Client: The target is a PTS HPr component family protein from Desmospora.

Target sequence: MRVERTLYVERIWSIQEMAVFVSMARELDNPITLEYRSGTANGKGLLGIVSLMMKVTTGETIRLVVSGSGASDAMAALLKQLPLGIVADPKNQNCVSHTL

Starting nanobody: EVQLVESGGGLVQPGGSLRLSCAASGRTFSSLDMGWFRQAPGKGRELVASITSDGRDTYYPDSVEGRFTISRDNAKRMVYLQMNSLRAEDTAVYYCAAEDPAYGRPATLYWGQGTQVTVSS

A model of the two together, with the target as the first chain:
Amino acid sequence: MRVERTLYVERIWSIQEMAVFVSMARELDNPITLEYRSGTANGKGLLGIVSLMMKVTTGETIRLVVSGSGASDAMAALLKQLPLGIVADPKNQNCVSHTL
Amino acid sequence: EVQLVESGGGLVQPGGSLRLSCAASGRTFSSLDMGWFRQAPGKGRELVASITSDGRDTYYPDSVEGRFTISRDNAKRMVYLQMNSLRAEDTAVYYCAAEDPAYGRPATLYWGQGTQVTVSS
């Protein structure tokens, strides 16, 4: 199962805010990925997330991707804990099912 | 615990080159993602290069892309930053940083003490 959400970047995260996100992602068993244009980063790696986010400017979007069993519940958990300045787009969620 | 020691900073003329080194000790180096940050006077730290633990992926901001190259030697437990075509605005303290992306742990960066790079004619 693969669930996607578009995130609007209203403010660039600090390294500490990125670390909070990564720490939450590490508590989930699901594969988690952030995507920006053609680039991707593992949501469980802080330097990878920092590297991806340094290319993002205010007013742009990034895509959060969660896969595996319980991906929808894991996505909901992550979205509730997003740092200030990142806003999920409730109308652009894409759910792509994978046959296991 | 990881300890990081930078070296290779100094004074260099505009257009010149400099190579920074970062020696890592402590936990397994081959599992660490590594990066270089810099901090100019009165400014925050900014990432200037990062490299994954296996060395396959590198990242640079536009301000240094094409001029700076990060590399690593896992056998020697070293990370390098080759800086070419240096400009006055590259003047900063440069910090080596490391992260172990182990699951189930709070994310944090380990930092070196920094090495000064000054670009001046």

Consultant: Every structure and outcome here is a computed prediction, untested by experiment.

Client: Numbering each chain sequentially, what do the binder mutations p.Glu99Gly, p.Asp100Pro and p.Tyr103Arg do?

Consultant: Predicted affinity falls. In CDR3, Glu99 forms a salt bridge with target Arg26 and hydrogen bonds to the target backbone at Leu46 and Leu47, while the other two only graze Arg26. Losing that carboxylate plausibly hurts, but the variant has no reliable pose.

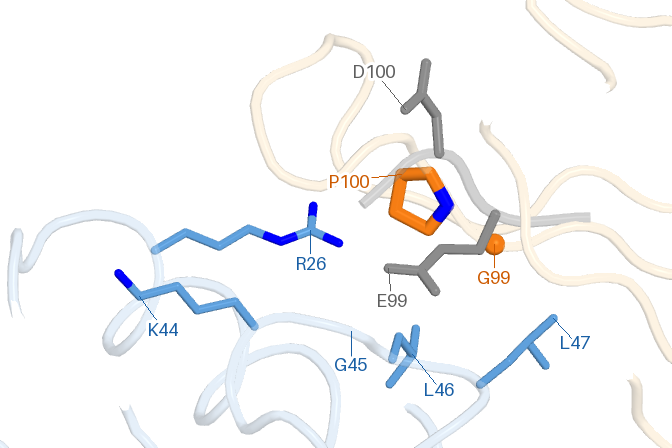
p.Glu99Gly and p.Asp100Pro on the earlier pose, old side chains gray and new orange, with target Arg26, Leu46 and Leu47 in blue. Here and below, any dashes link polar atoms that lie close in one sampled model; only those that persist from model to model count as bonds in the text.

Client: What about p.Tyr59Met with p.Leu109Gly?

Consultant: The pair underperforms badly in silico. CDR2's Tyr59 rests against target Ser51, and CDR3's Leu109 against target Leu46 and Leu47. Glycine would remove that hydrophobic cover, though the new arrangement is uncertain.

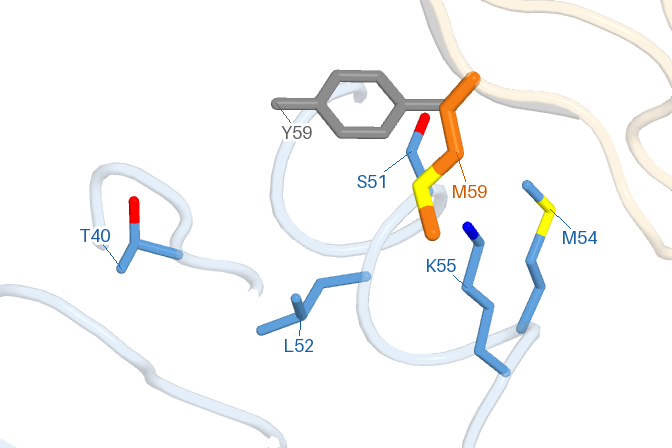
p.Tyr59Met on the earlier pose, near target Ser51, Met54 and Lys55.

Client: And p.Ser50Gly with p.Tyr59Val?

Consultant: This is computed to be unfavorable. Val59 still meets target Ser51, but Gly50 lacks the hydroxyl that hydrogen bonds to it, a possible cause.

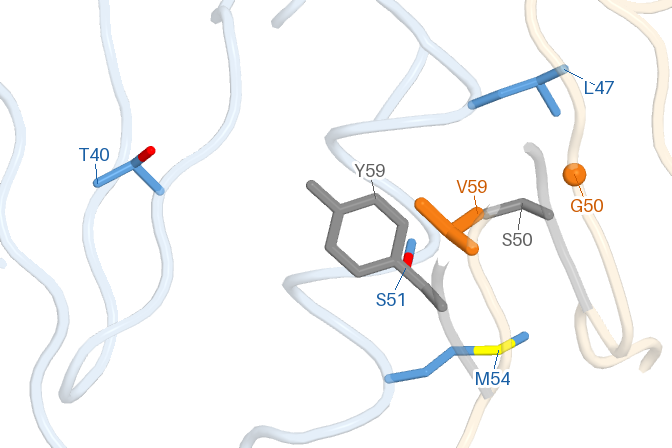
p.Tyr59Val and p.Ser50Gly beside target Leu47 and Ser51.

Client: How do p.Glu99Asp, p.Pro101Phe and p.Pro106Val fare?

Consultant: Predicted affinity rises, making this the running best. The shorter Asp99 retains the salt bridge to target Arg26 and the bond to Leu46's backbone. Phe101 lies against target Arg26 and Gly45, which proline only brushes, while position 106 stays peripheral. Binder Tyr59 also gains target Lys55, as binder Pro61 leaves Met54. The added aromatic surface may help, but its effect isn't isolated.

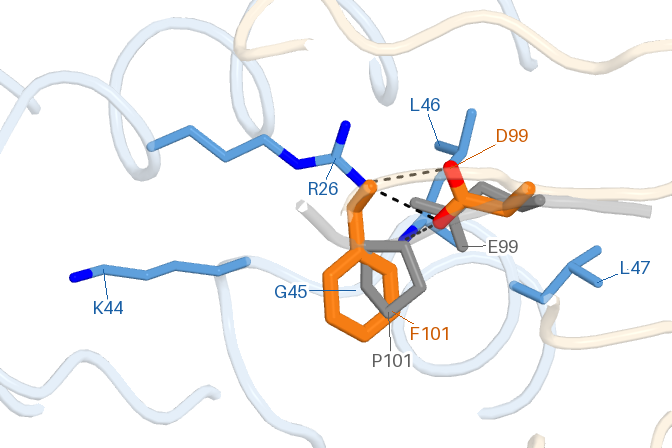
p.Glu99Asp and p.Pro101Phe with target Arg26, Gly45 and Leu46.

Client: What follows from p.Ala97Met, p.Phe101Asp and p.Ala107Val?

Consultant: The variant underperforms in silico. Met97 reaches target Leu47, but Asp101 gives up the ring's packing. Ala107 sits against target Ala19, Val22 and Leu46; valine trades Leu46 for Ser23 and Arg26, suggesting that a branched side chain fits less well.

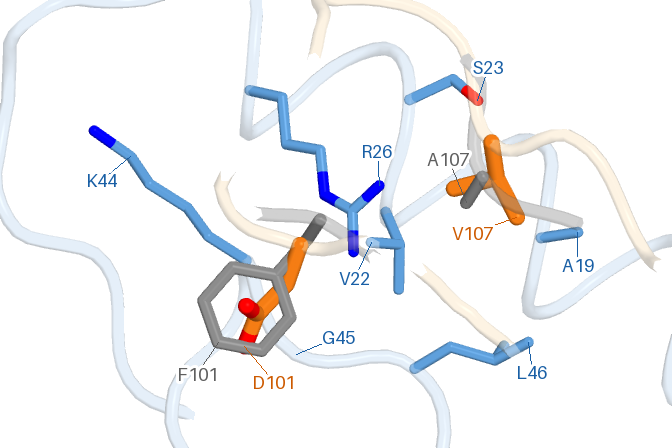
p.Ala107Val and p.Phe101Asp with target Ala19, Val22, Arg26 and Gly45.

Client: Suppose p.Asp99Glu and p.Phe101Pro come with p.Arg105Gly?

Consultant: Predicted affinity is about level, so the running best stands. Glu99 regains its bond to target Leu47's backbone, Pro101 loses the ring's packing, and Gly105's backbone bonds to target Arg26. Either acid seems acceptable at 99, and phenylalanine looks dispensable in this combination.

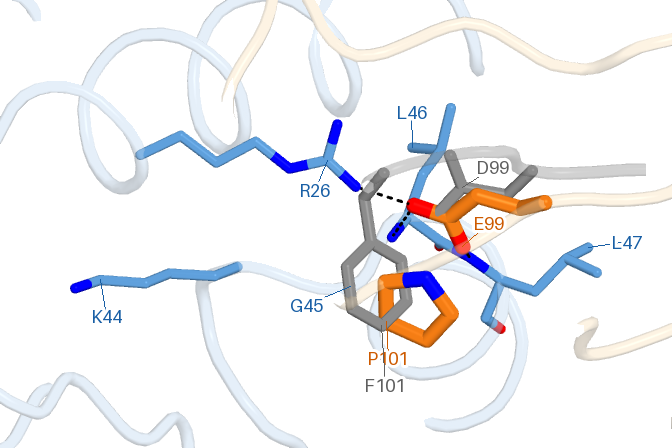
p.Asp99Glu and p.Phe101Pro near target Arg26, Gly45 and Leu47.

Client: What of p.Thr28Pro and p.Ser53Tyr?

Consultant: They outperform in silico and are carried forward. Neither position, in CDR1 and CDR2 respectively, steadily contacts the target before or after. Binder Phe101 shifts from target Arg26 to Asn42, but the contacts don't clearly explain the gain.

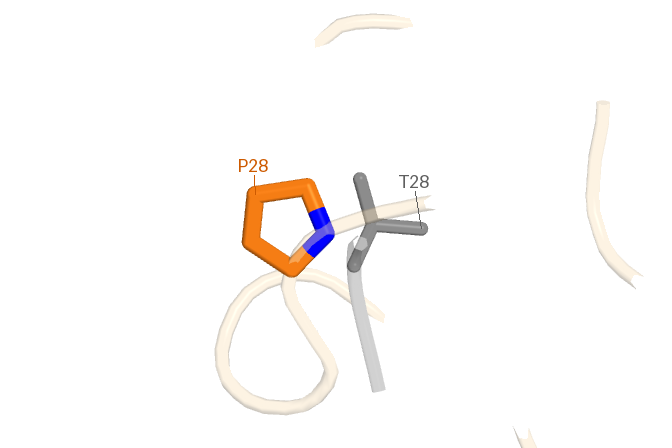
p.Thr28Pro, with no target residue close enough to draw.

Client: And p.Asp33Trp, p.Phe101Asp and p.Ala107Leu?

Consultant: Predicted affinity falls sharply. Trp33 keeps target Leu47 and adds Gly48, but Asp101 loses target Asn42 and Lys44. Leu107 meets only target Ser23, abandoning alanine's hydrophobic niche, perhaps because it is too large.

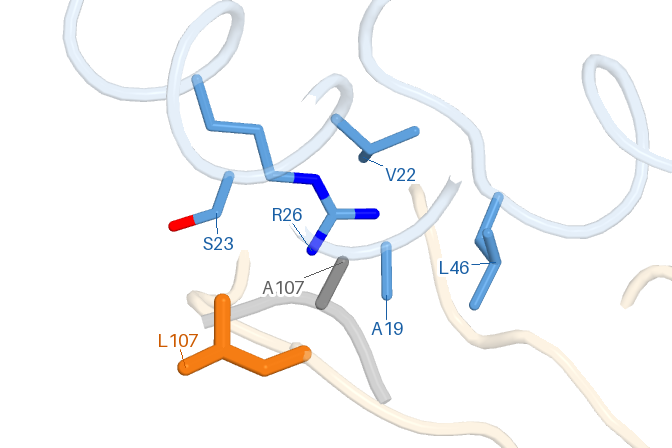
p.Ala107Leu with target Ala19, Val22, Ser23 and Leu46.

Client: How about p.Tyr59Glu, p.Asp100Trp and p.Ala107Tyr?

Consultant: They are computed to be strongly unfavorable. The variant cannot be placed with confidence. Tyrosine may overfill alanine's space beside target Ala19 and Val22, while Glu59 removes the ring lying against target Ser51 and Lys55.

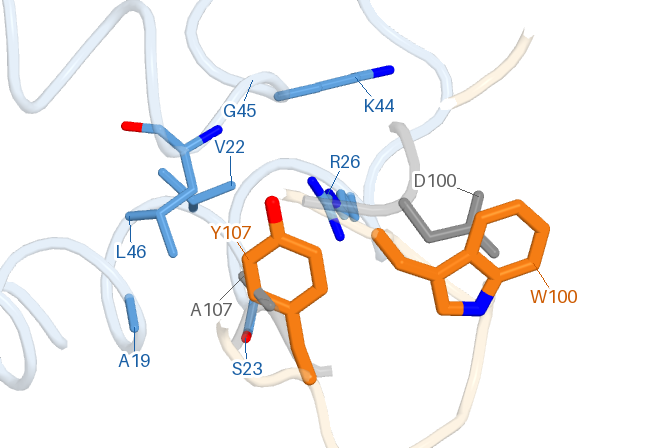
p.Ala107Tyr and p.Asp100Trp on the earlier pose, near target Ala19, Val22 and Arg26.

Client: What do p.Asp57Asn, p.Ala102Leu and p.Thr108Ile bring?

Consultant: Predicted affinity rises, and all three join the running best. They remove a CDR2 charge and make CDR3 more hydrophobic. Yet positions 57 and 102 still lack steady contacts and 108 still just grazes target Leu46, leaving the gain unexplained.

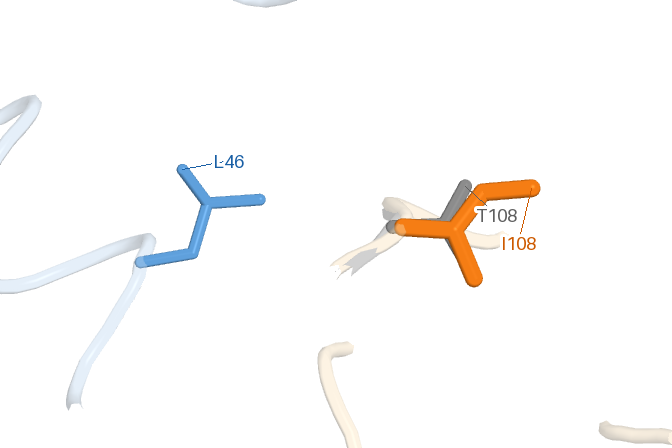
p.Thr108Ile beside target Leu46.

Client: And p.Val106Pro with p.Ala107Gly?

Consultant: This variant underperforms in silico. Pro106 settles against target Ser23 and Arg26, but Gly107 hardly reaches alanine's partners, and binder Asp99 loses its salt bridge. Alanine's methyl group may help seat the loop.

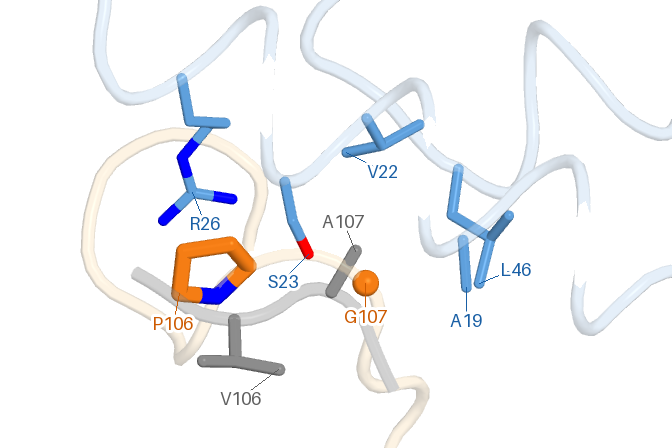
p.Ala107Gly and p.Val106Pro with target Ala19, Ser23 and Arg26.

Client: What happens with p.Asp33Ile, p.Gly35Met and p.Phe101Thr?

Consultant: Predicted affinity falls steeply, and no dependable pose emerges. CDR1's Asp33 and Gly35 border target Leu47, so methionine might crowd it, while threonine offers target Asn42, Lys44 and Gly45 less surface than phenylalanine.

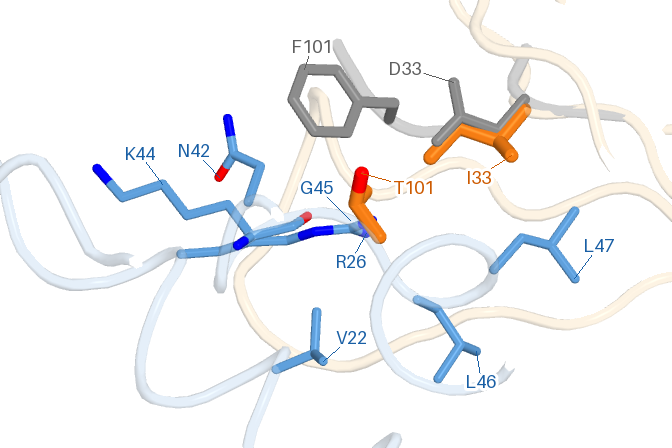
p.Phe101Thr and p.Asp33Ile on the earlier pose, near target Asn42, Gly45 and Leu47.

Client: How does p.Tyr59Arg do alongside p.Asp100Ser?

Consultant: The combination is computed to be unfavorable. Arg59 bonds to the target backbone at Thr40 and Gly48 but leaves Lys55. Position 100 loses the backbone bond to target Arg26 that it has in the running best, and binder Ser50 loses its bond to target Ser51. These losses may outweigh the new bonds.

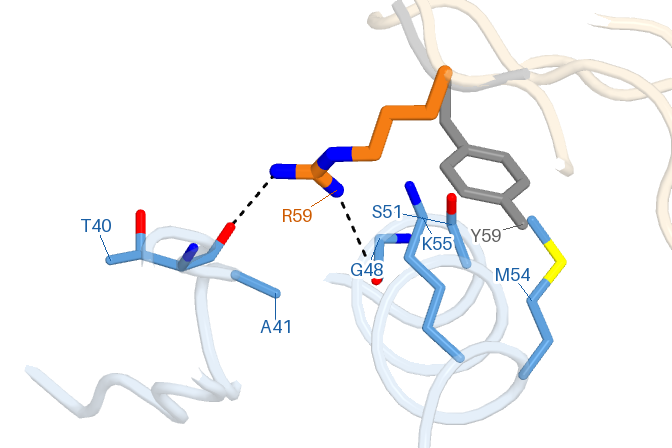
p.Tyr59Arg among target Thr40, Gly48, Ser51 and Lys55.

Client: And p.Tyr59Phe, p.Asp100Asn and p.Phe101Gly?

Consultant: They underperform by a wide margin in silico. Phe59 preserves tyrosine's packing, so suspicion falls on CDR3: Asn100 lets go of target Arg26, and Gly101 has no side chain to cover target Asn42, Lys44 and Gly45.

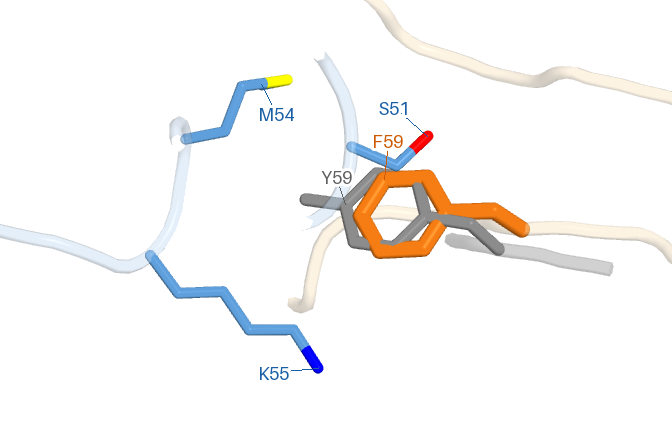
p.Tyr59Phe beside target Ser51, Met54 and Lys55.

Client: What about p.Ser31Asn, p.Leu102Gly and p.Val106Ile?

Consultant: Predicted affinity falls a long way. Positions 31 and 102 have no steady contacts either way, and 106 still skims target Ser23 and Arg26. The contacts offer no explanation, though glycine might loosen CDR3.

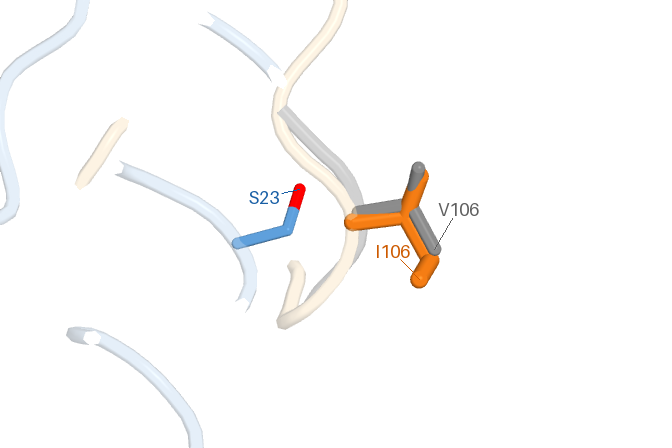
p.Val106Ile near target Ser23.

Client: How do p.Gly35Phe, p.Tyr59Leu and p.Phe101Tyr compare?

Consultant: They are computed to be highly unfavorable. Phe35 presses on target Leu46 and Leu47, Leu59 swaps target Lys55 for Met54, and Tyr101 keeps only target Gly45. Binder Phe37 loses target Leu47, and binder Leu47 and Ser50 lose target Ser51, suggesting that bulk at 35 displaces its neighbors.

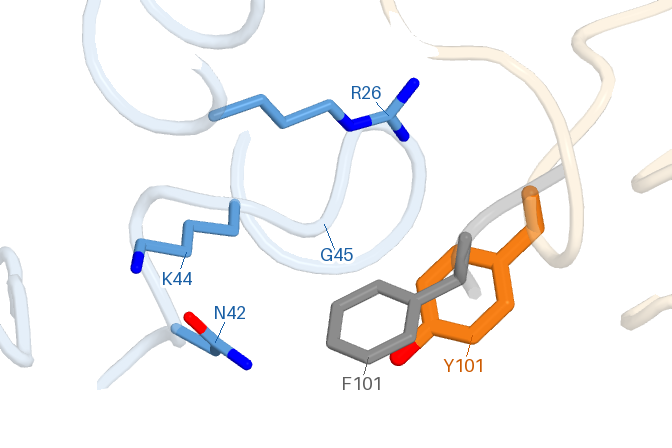
p.Phe101Tyr with target Asn42, Lys44 and Gly45.

Client: And p.Asp33Phe, p.Ser50Tyr and p.Val106Met?

Consultant: Predicted affinity falls. Phe33 makes less contact with target Leu47 than aspartate does, and Met106 reaches target Ser23. Tyr50 replaces a hydrogen bond with packing on target Leu47, Gly48 and Ser51, while binder Asp99 loses its bond to target Leu46's backbone. Bulk seems a poor substitute for those polar links.

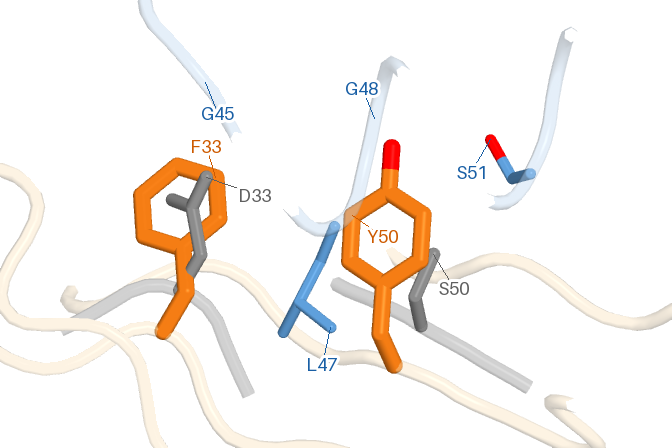
p.Ser50Tyr and p.Asp33Phe beside target Leu47, Gly48 and Ser51.

Client: What comes of p.Asp33Arg, p.Ala107Pro and p.Leu109Tyr?

Consultant: The variant underperforms severely in silico and has no trustworthy pose. Proline could disturb position 107's backbone bond to target Ser23, tyrosine may fit target Ile15, Leu46 and Leu47 less well than leucine, and arginine reverses the charge beside that patch.

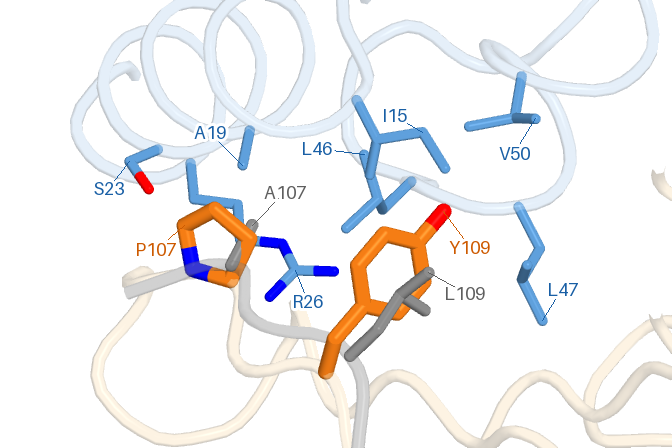
p.Leu109Tyr and p.Ala107Pro on the earlier pose, near target Ile15, Ser23 and Leu46.

Client: Which design comes out best overall?

Consultant: The one carrying p.Thr28Pro, p.Ser53Tyr, p.Asp57Asn, p.Glu99Asp, p.Pro101Phe, p.Ala102Leu, p.Pro106Val and p.Thr108Ile. It far outperforms the start in silico, with a confidently predicted interface.

Final sequence: EVQLVESGGGLVQPGGSLRLSCAASGRPFSSLDMGWFRQAPGKGRELVASITYDGRNTYYPDSVEGRFTISRDNAKRMVYLQMNSLRAEDTAVYYCAADDFLYGRVAILYWGQGTQVTVSS

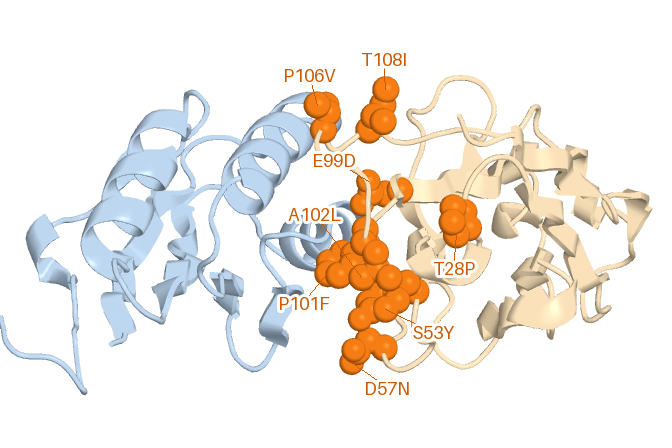
The final complex, target pale blue and binder pale orange, with side chains that differ from the start as orange spheres.

Client: So what does this target want from a binder?

Consultant: The predictions favor hydrophobic cover for target Ile15, Leu46 and Leu47, supplied by binder Phe37 and Leu109, with the binder's framework Leu47 against target Val50, Ser51 and Met54. In CDR3, they favor an acid at 99 for target Arg26 and the Leu46 backbone, a small alanine at 107, and probably phenylalanine at 101. In CDR2, they favor Ser50 bonding to target Ser51 and Tyr59 lying across target Ser51 and Lys55.

They disfavor variants that add bulk at binder positions 33, 35 or 107, replace Ser50 or Leu109, or cut CDR3's packing side chains down to glycine. Because the mutations come in groups, each preference remains an inference.